# Designing an antibody Fv against a DUF4351 protein

The target is the DUF4351 domain-containing protein from Lysinibacillus sp. FSL H8-0500.

Target sequence: MSLVDRWRQEGLEEGLLKGLEKGREEGKAEGLAETTILLLTQKFGTVPLDMKEHITKMDAASLKILFINIFNFTKIEEVKYYLK

Starting heavy and light chains, each numbered sequentially: VH: QVQLQESGPGLVKPSETLSLTCTVSGGSSIGGMYSWGWIRQPPGKGLEWIGSIFVGEITDYNPSLKSRVTISVDTSKNQFSLKMNSMTAADTAVYYCARRRIYIDSSSGNPSFTGFDYWGQGTLVTVSS VL: QSALTQPPSVSGAPGQRVAISCTGSSADSEVSYIFHWYQQLPRTAPKLLIYGNGNRASGVPDRFSGSQSGTSASLVITGLQPEDEADYFCQSFDPILGAQVFGTGTKVTVL

Folding the sequences together gives this model.
């Protein structure tokens, strides 16, 4: 693992832990949705506006499943299988 | 060095619940940035993913088994566990616990899960009347 | 249900090259193409060989390599050695099923 790769991974891990902490502390979907959209944006670049709108309306349980599966996706289009 | 060890009964009666525990040692925390999974292999057959728990919190299950499966953690013992209800002869298999981590793909910069990089030795569970 | 299809067996003499294919049941752009590869010696747990875009796991000899093209992946073993005789499995995520899926397995025989 190169130095650049380690630095990127450390920033990603911090963001993931922060997003999960927001979900735990508040019991609310809003913080987790924000973190999910940021992670999707980091991974895939542009996230379609209609997709962002769907994500912001999801409950916390559904968001957690989407959140973890971002690491399994190869294309942004795969998100559609996890939208409510 | 990370080590995983399965423990639990080797014999389960039909309709009863299987309960297995995986103990993790060697520095990796159950609540750390890992996905901890259960995988099974019927004798002489292929591998089937049962489910996983991410950062000790988020569970994800194989939809074919989801109605019968619960994965949980005991952070004080650095363990995670599998319960599988309503066991049948078709559930006879070697059961493995295993770990995945997140890595950054150097060509794309994208975060992804690795494959399962550490495995327990496996435990044979026989379902017999 | 999606499956990852592998040849049941391949064989080669010591020093030769063998290749193991892994093909998803769907050529659809919605199928995940991140493949991982495992070696399983008799009565042992699988061992990770290759993950992601052909990354070799720690301690794996460089005679093992992986590649992906379209909906398929290939594990290549060069300089085949007697200890390479084992079962080999691919694995990928199926986003439609919502499941991790393992391949049907390939037995490598060293002649």
């Amino acid at each position: 693992m190169s130095l650049v790769d380690r630095w990127r991974q450390e920033g990603l891990e911090e963001g993931l832990l922060k997003g999960l902490e927001k979900g735990r502390e508040e019991g609310k979907a809003e913080g987790l949705a924000e973190t999910t959209i940021l992670l999707l944006t980091q991974k895939f670049g542009t996230v379609p506006l209609d997709m962002k709108e769907h994500i912001t309306k999801m409950d916390a349980a559904s968001l957690k499943i989407l959140f973890i599966n971002i690491f399994n996706f190869t294309k942004i289009e795969e998100v559609k299988y996890y939208l409510k | 060095q990370v080590q995983l060890q399965e423990s639990g009964p080797g014999l389960v009666k039909p309709s009863e619940t299987l309960s297995l525990t995986c103990t993790v040692s060697g520095g990796s925390s159950i609540g750390g940035m890992y996905s901890w999974g259960w995988i099974r292999q019927p004798p002489g057959k292929g591998l089937e993913w049962i489910g996983s728990i991410f950062v000790g919190e988020i569970t994800d299950y194989n939809p074919s088994l989801k109605s019968r499966v619960t994965i949980s953690v005991d952070t004080s013992k650095n363990q995670f566990s599998l319960k599988m209800n309503s066991m049948t002869a078709a559930d006879t298999a070697v059961y493995y616990c295993a770990r995945r981590r997140i890595y950054i793909d150097s060509s794309s910069g994208n975060p992804s899960f690795t494959g399962f990089d550490y495995w327990g030795q496996g435990t044979l569970v026989t379902v017999s009347s | 249900q999606s499956a990852l299809t592998q040849p049941p067996s391949v064989s080669g003499a010591p020093g030769q090259r063998v290749a193991i294919s892994c093909t998803g049941s769907s050529a659809d752009s919605e199928v995940s193409y991140i493949f991982h590869w495992y070696q399983q010696l008799p009565r042992t747990a699988p061992k990770l060989l290759i993950y992601g875009n052909g990354n070799r796991a720690s301690g794996v000899p460089d005679r093992f390599s992986g590649s992906q093209s379209g909906t398929s992946a290939s594990l290549v073993i060069t300089g085949l050695q007697p200890e390479d005789e084992a079962d080999y499995f691919c694995q990928s995520f199926d986003p439609i099923l919502g499941a991790q899926v393992f391949g049907t397995g390939t037995k490598v025989t060293v002649l």

All structures and binding effects here are computed predictions, with no experimental measurement behind them.

## Light E30Q, Y33K and Q100R

In CDR-L1, light E30 forms a salt bridge with target K80 and light Y33 grazes target T74, while light Q100 in CDR-L3 hydrogen-bonds to target N72. What if they become glutamine, lysine and arginine?

The candidate is predicted to bind far worse and is dropped. It has no reliable pose, though added positive charge may be unwelcome near target K75 and K80.

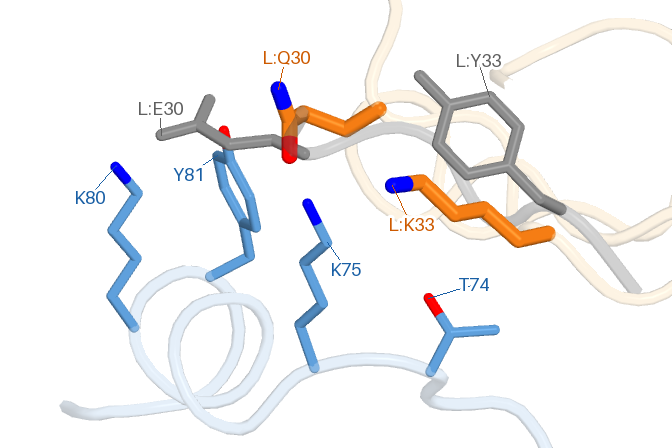
Light E30Q and Y33K overlaid on the earlier pose, with old side chains gray, new ones orange and target T74, K75, K80 and Y81 blue. Here and below, any dashes link polar atoms that lie close in one sampled model; the text counts only contacts that most of the models share.

## Heavy M33L and V55A

Heavy M33 in CDR-H1 rests against helical target residues E13, L16 and L17, and heavy V55 in CDR-H2 against target L20. How do leucine and alanine compare?

The modelled interface improves, and both swaps enter the working design. Leucine keeps methionine's partners, alanine only brushes target L20, and heavy D60 gains contacts with target I68 and N69. The binder may settle more comfortably, but neither swap can be credited alone.

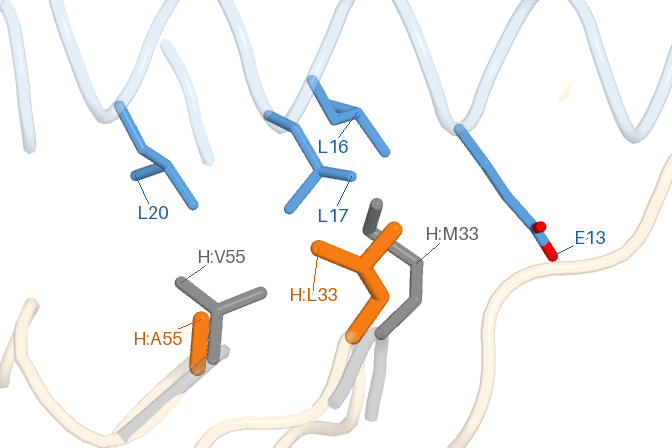
Heavy M33L and V55A beside target E13, L16, L17 and L20.

## Heavy G56F

Heavy G56 in CDR-H2 has no lasting target contact. What does phenylalanine do here?

The candidate is predicted to bind worse, so glycine stays. The ring lies against target R24, which does not explain the decline; the loop may prefer glycine's flexibility.

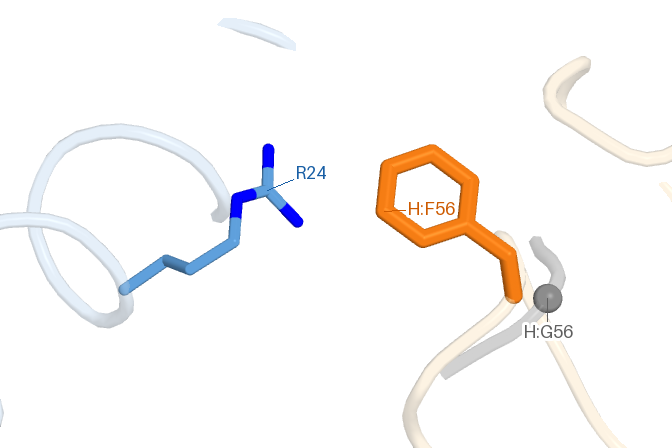
Heavy G56F beside target R24.

## Heavy L33Y and light D28N

Heavy L33 touches target E13, L16 and L17, while light D28 in CDR-L1 pairs with target K80 and hydrogen-bonds to target Y81. What if they become tyrosine and asparagine?

Predicted binding is about the same, and neither is kept. Tyrosine retains leucine's partners, while neutral asparagine keeps the hydrogen bond but loses the salt bridge. A regained bridge between heavy E57 and target K64 may compensate.

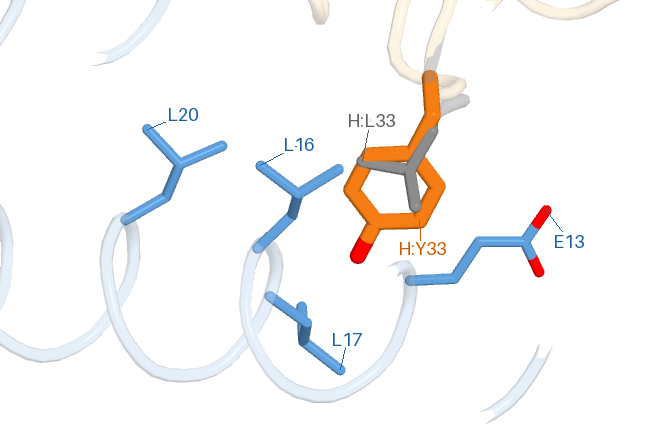
Heavy L33Y with target E13, L16, L17 and L20.

## Heavy I58L

Heavy I58 in CDR-H2 sits against helical target residues K64 and I68. How does its isomer leucine fare?

The modelled interface deteriorates, so isoleucine remains. Leucine touches target L20, K64 and F67 but leaves I68, and heavy D60 loses target I68 and N69. Isoleucine's branching probably fits this surface more closely.

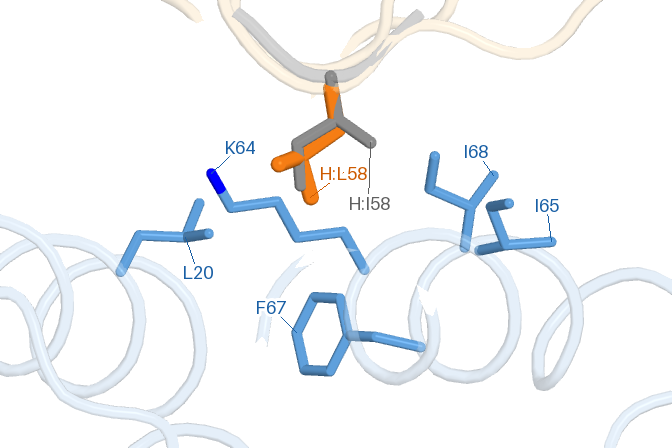
Heavy I58L among target L20, K64, I65, F67 and I68.

## Heavy G32R

Heavy G32 in CDR-H1 lacks a consistent target partner. What happens with arginine?

Predicted binding hardly moves, and the working design stands. Arginine forms a salt bridge with target E13, perhaps offset by a lost backbone hydrogen bond between light S32 and target E78.

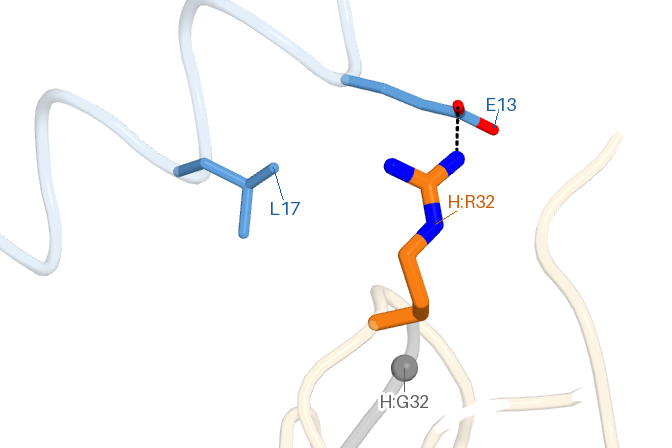
Heavy G32R near target E13 and L17.

## Light S32E and F93L

Light S32 in CDR-L1 hydrogen-bonds to target T74 and E78, and light F93 in CDR-L3 nestles among target N69, N72, F73 and Y82. What follows from glutamate and leucine?

This candidate is predicted to bind far worse and is set aside, with no dependable pose. Glutamate may repel target E78, though the swaps' effects cannot be separated.

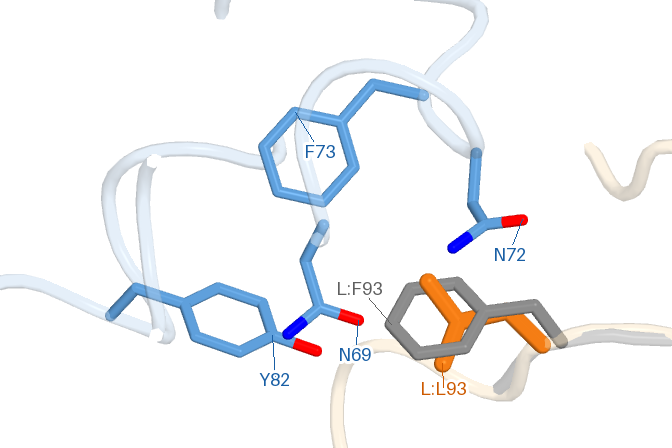
Light F93L with target N69, N72, F73 and Y82.

## Heavy G32R, light S29Y and light I34L

Heavy G32 has no regular partner, while in CDR-L1, light S29 skims target K75 and light I34 leans on target T74. What do arginine, tyrosine and leucine do together?

The candidate is predicted to bind better and becomes the working design. Arginine pairs with target E13, light Y29 makes a backbone hydrogen bond to target K75, and leucine eases off target T74. Since arginine alone changed little, the light swaps probably contribute, by themselves or in concert with it.

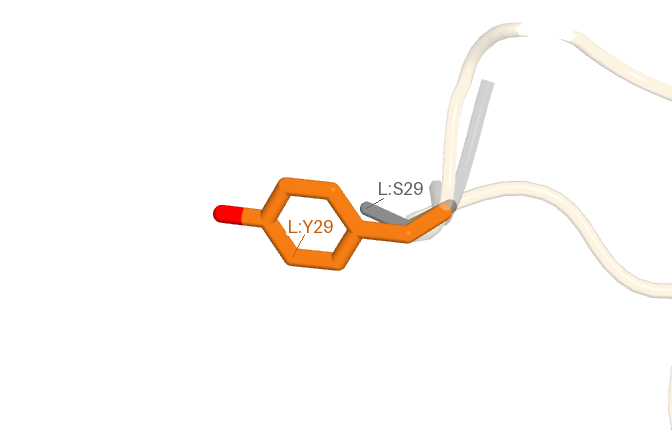
Light S29Y, with no target residue near enough to draw.

## Heavy N110I, light E30R and light P95D

Heavy N110 in CDR-H3 touches target K43, light E30 pairs with target K80 beside E77, and light P95 in CDR-L3 meets target E78. How do isoleucine, arginine and aspartate fare?

The modelled interface deteriorates sharply, and all three are discarded. No trustworthy pose emerges, but arginine near target K80 and aspartate near target E78 could both be repelled.

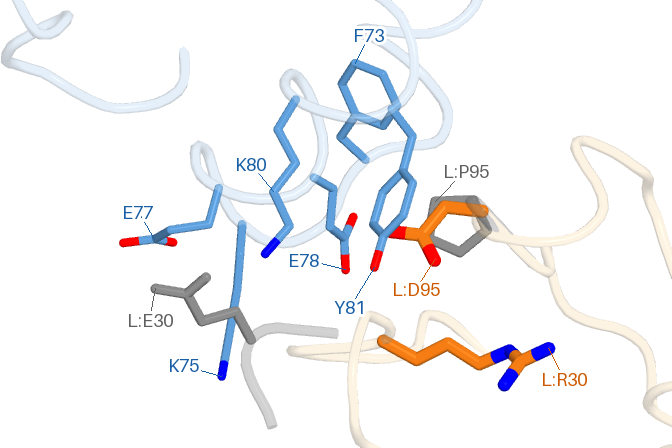
Light E30R and P95D overlaid on the earlier pose, near target E77, E78, K80 and Y81.

## Heavy I104L and light F93G

Heavy I104 in CDR-H3 contacts target R8, Q9 and L12, and light F93 contacts target N69, N72, F73 and Y82. What if they become leucine and glycine?

Predicted binding stays roughly level, and neither is adopted. Leucine keeps those neighbours and adds a backbone hydrogen bond to target Q9, while glycine loses the ring's contacts. Either the ring is dispensable or gains elsewhere mask its loss.

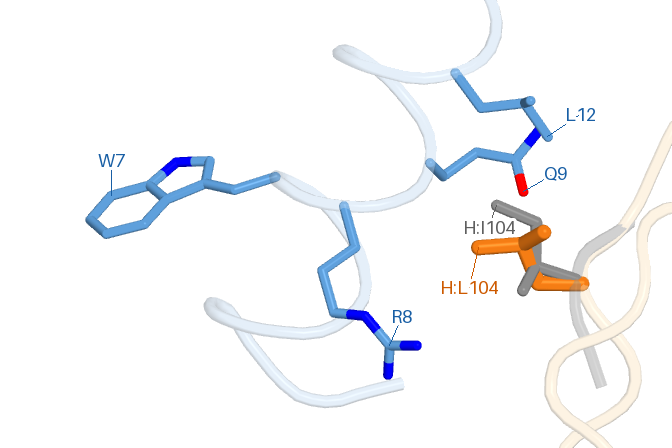
Heavy I104L beside target W7, R8, Q9 and L12.

## Light S32R

Light S32 hydrogen-bonds to target T74 and E78, where a loop meets a helix. How does arginine compare?

It is predicted to bind worse and is not kept. Arginine loses the bond to target E78 and presses against target K75, which loses its bond to light Y29. Bulk and like-charge repulsion are plausible causes.

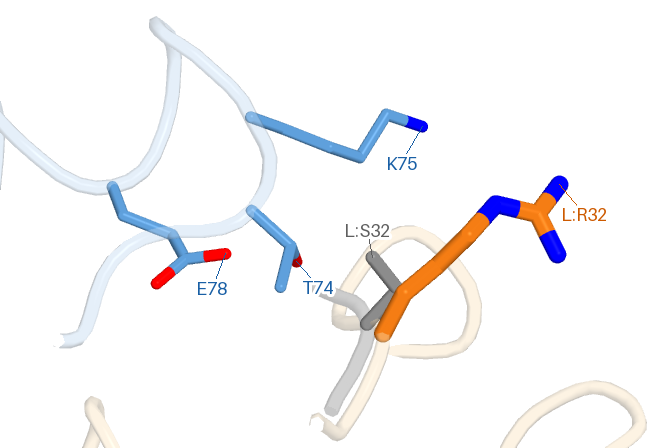
Light S32R with target T74, K75 and E78.

## Heavy L33N, heavy S112K and light P95G

Heavy L33 covers target E13, L16 and L17, heavy S112 in CDR-H3 hydrogen-bonds to target K43, and light P95 touches target E78. What comes of asparagine, lysine and glycine?

The candidate is predicted to bind far worse and is abandoned without a credible pose. Possible causes include a polar group against the target's leucines, lysine facing target K43, and a looser CDR-L3.

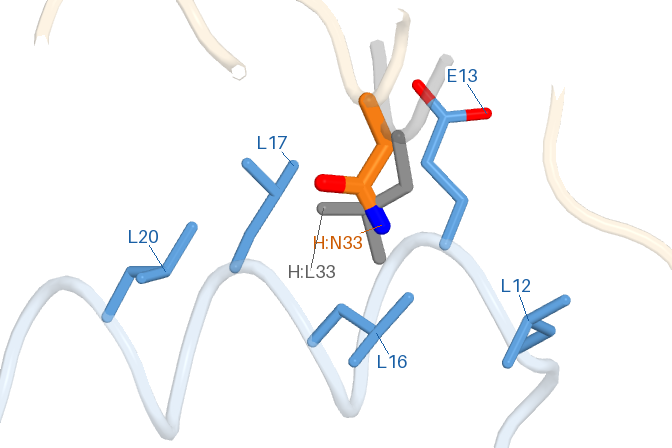
Heavy L33N with target L12, E13, L16, L17 and L20.

## Light S32G

Light S32 bonds to target T74 and, through a backbone hydrogen bond, to target E78. What happens with glycine?

The modelled interface improves, and glycine joins the working design. Only the bond to target E78 remains, so contacts do not explain the gain. Having no side chain may let the loop sit with less strain.

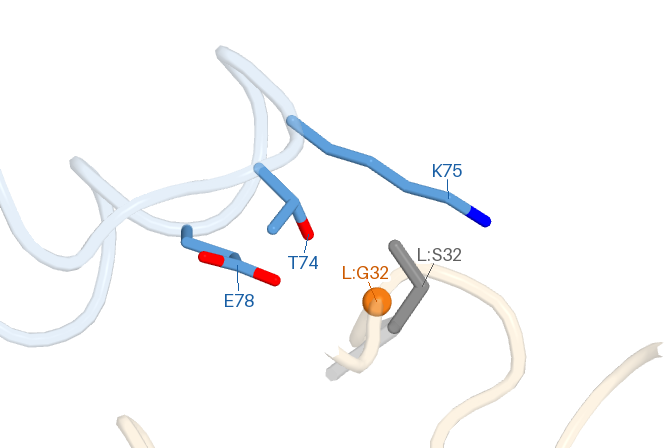
Light S32G with target T74, K75 and E78.

## Heavy G56F and N110A

Heavy G56 has no stable contact, and heavy N110 rests on target K43. What do phenylalanine and alanine change?

Predicted binding is essentially unchanged, and the working design stands. Alanine still touches target K43, and the ring spans target L17, L20, E21 and R24. Heavy R32 and E57 lose their salt bridges, possibly cancelling the added packing.

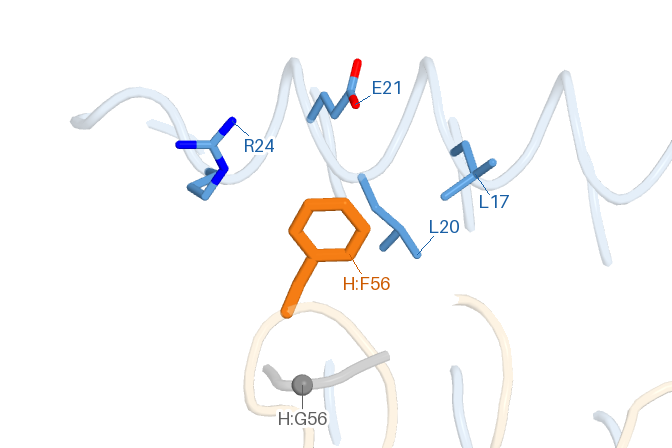
Heavy G56F near target L17, L20, E21 and R24, with the old binder overlaid on the new pose.

## Heavy S106G, light E30L and light F93Y

Heavy S106 in CDR-H3 grazes target D5 and R8, light E30 pairs with target K80, and light F93 meets target N69, N72, F73 and Y82. How do glycine, leucine and tyrosine fare?

The modelled interface deteriorates, and none is retained. Glycine and leucine make no lasting contact. Tyrosine hydrogen-bonds to target N69 and still touches N72, but leaves F73 and Y82. Lost salt bridges at light E30 and heavy R32 may contribute.

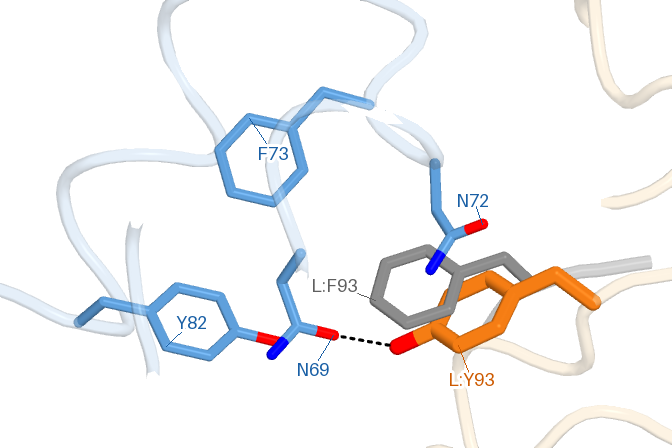
Light F93Y with target N69, N72, F73 and Y82.

## Heavy I30L, A55V and G56F

Heavy I30 in CDR-H1 and heavy G56 lack steady partners, while heavy A55 brushes target L20. What if these become leucine, phenylalanine and valine, respectively?

The candidate is predicted to bind far worse and is dropped. Leucine and valine add no contacts, while phenylalanine meets target L20, E21 and R24. Heavy E57 loses its bridge to target R24, but that loss was tolerated earlier, so the size of the decline is unexplained.

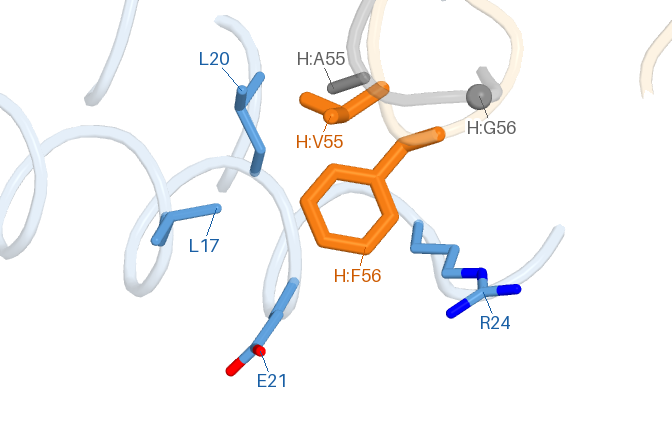
Heavy G56F and A55V near target L17, L20, E21 and R24, with the old binder overlaid on the new pose.

## The resulting design

The best design carries heavy G32R, M33L and V55A with light S29Y, S32G and I34L. It is predicted to bind far better than the start, with moderate confidence in the modelled interface.

Final sequences: VH: QVQLQESGPGLVKPSETLSLTCTVSGGSSIGRLYSWGWIRQPPGKGLEWIGSIFAGEITDYNPSLKSRVTISVDTSKNQFSLKMNSMTAADTAVYYCARRRIYIDSSSGNPSFTGFDYWGQGTLVTVSS VL: QSALTQPPSVSGAPGQRVAISCTGSSADYEVGYLFHWYQQLPRTAPKLLIYGNGNRASGVPDRFSGSQSGTSASLVITGLQPEDEADYFCQSFDPILGAQVFGTGTKVTVL

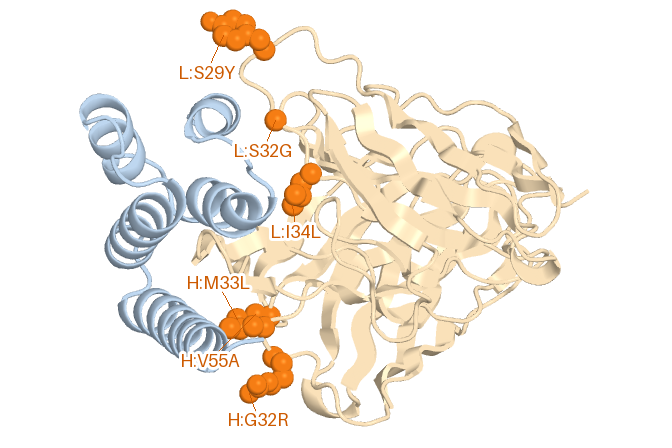
The whole complex, with the target pale blue, the binder pale orange and side chains changed from the start as orange spheres.

## What does this target want from a binder?

Along the target's helices, the predictions favor hydrophobic side chains: heavy L33 against target L16 and L17, heavy F54 and I58 against target I68, and heavy I102, P111 and F113 around target F71. Polar contacts accompany them, with heavy R32 and E57 pairing with target E13 and R24, and heavy R100 and light Q100 bonding to target N72.

On the light chain, they favor acidic D28 and E30 near target K80, glycine at position 32, and P95 against target E78. Light F93 fills an aromatic patch, though one candidate tolerated its removal.

The predictions disfavor leucine at heavy 58 and arginine at light 32, and phenylalanine at heavy 56 never brings a net gain. More tentatively, since these swaps came in groups, they argue against removing the acid at light 30 or adding like charges near target K43, E78 and K80.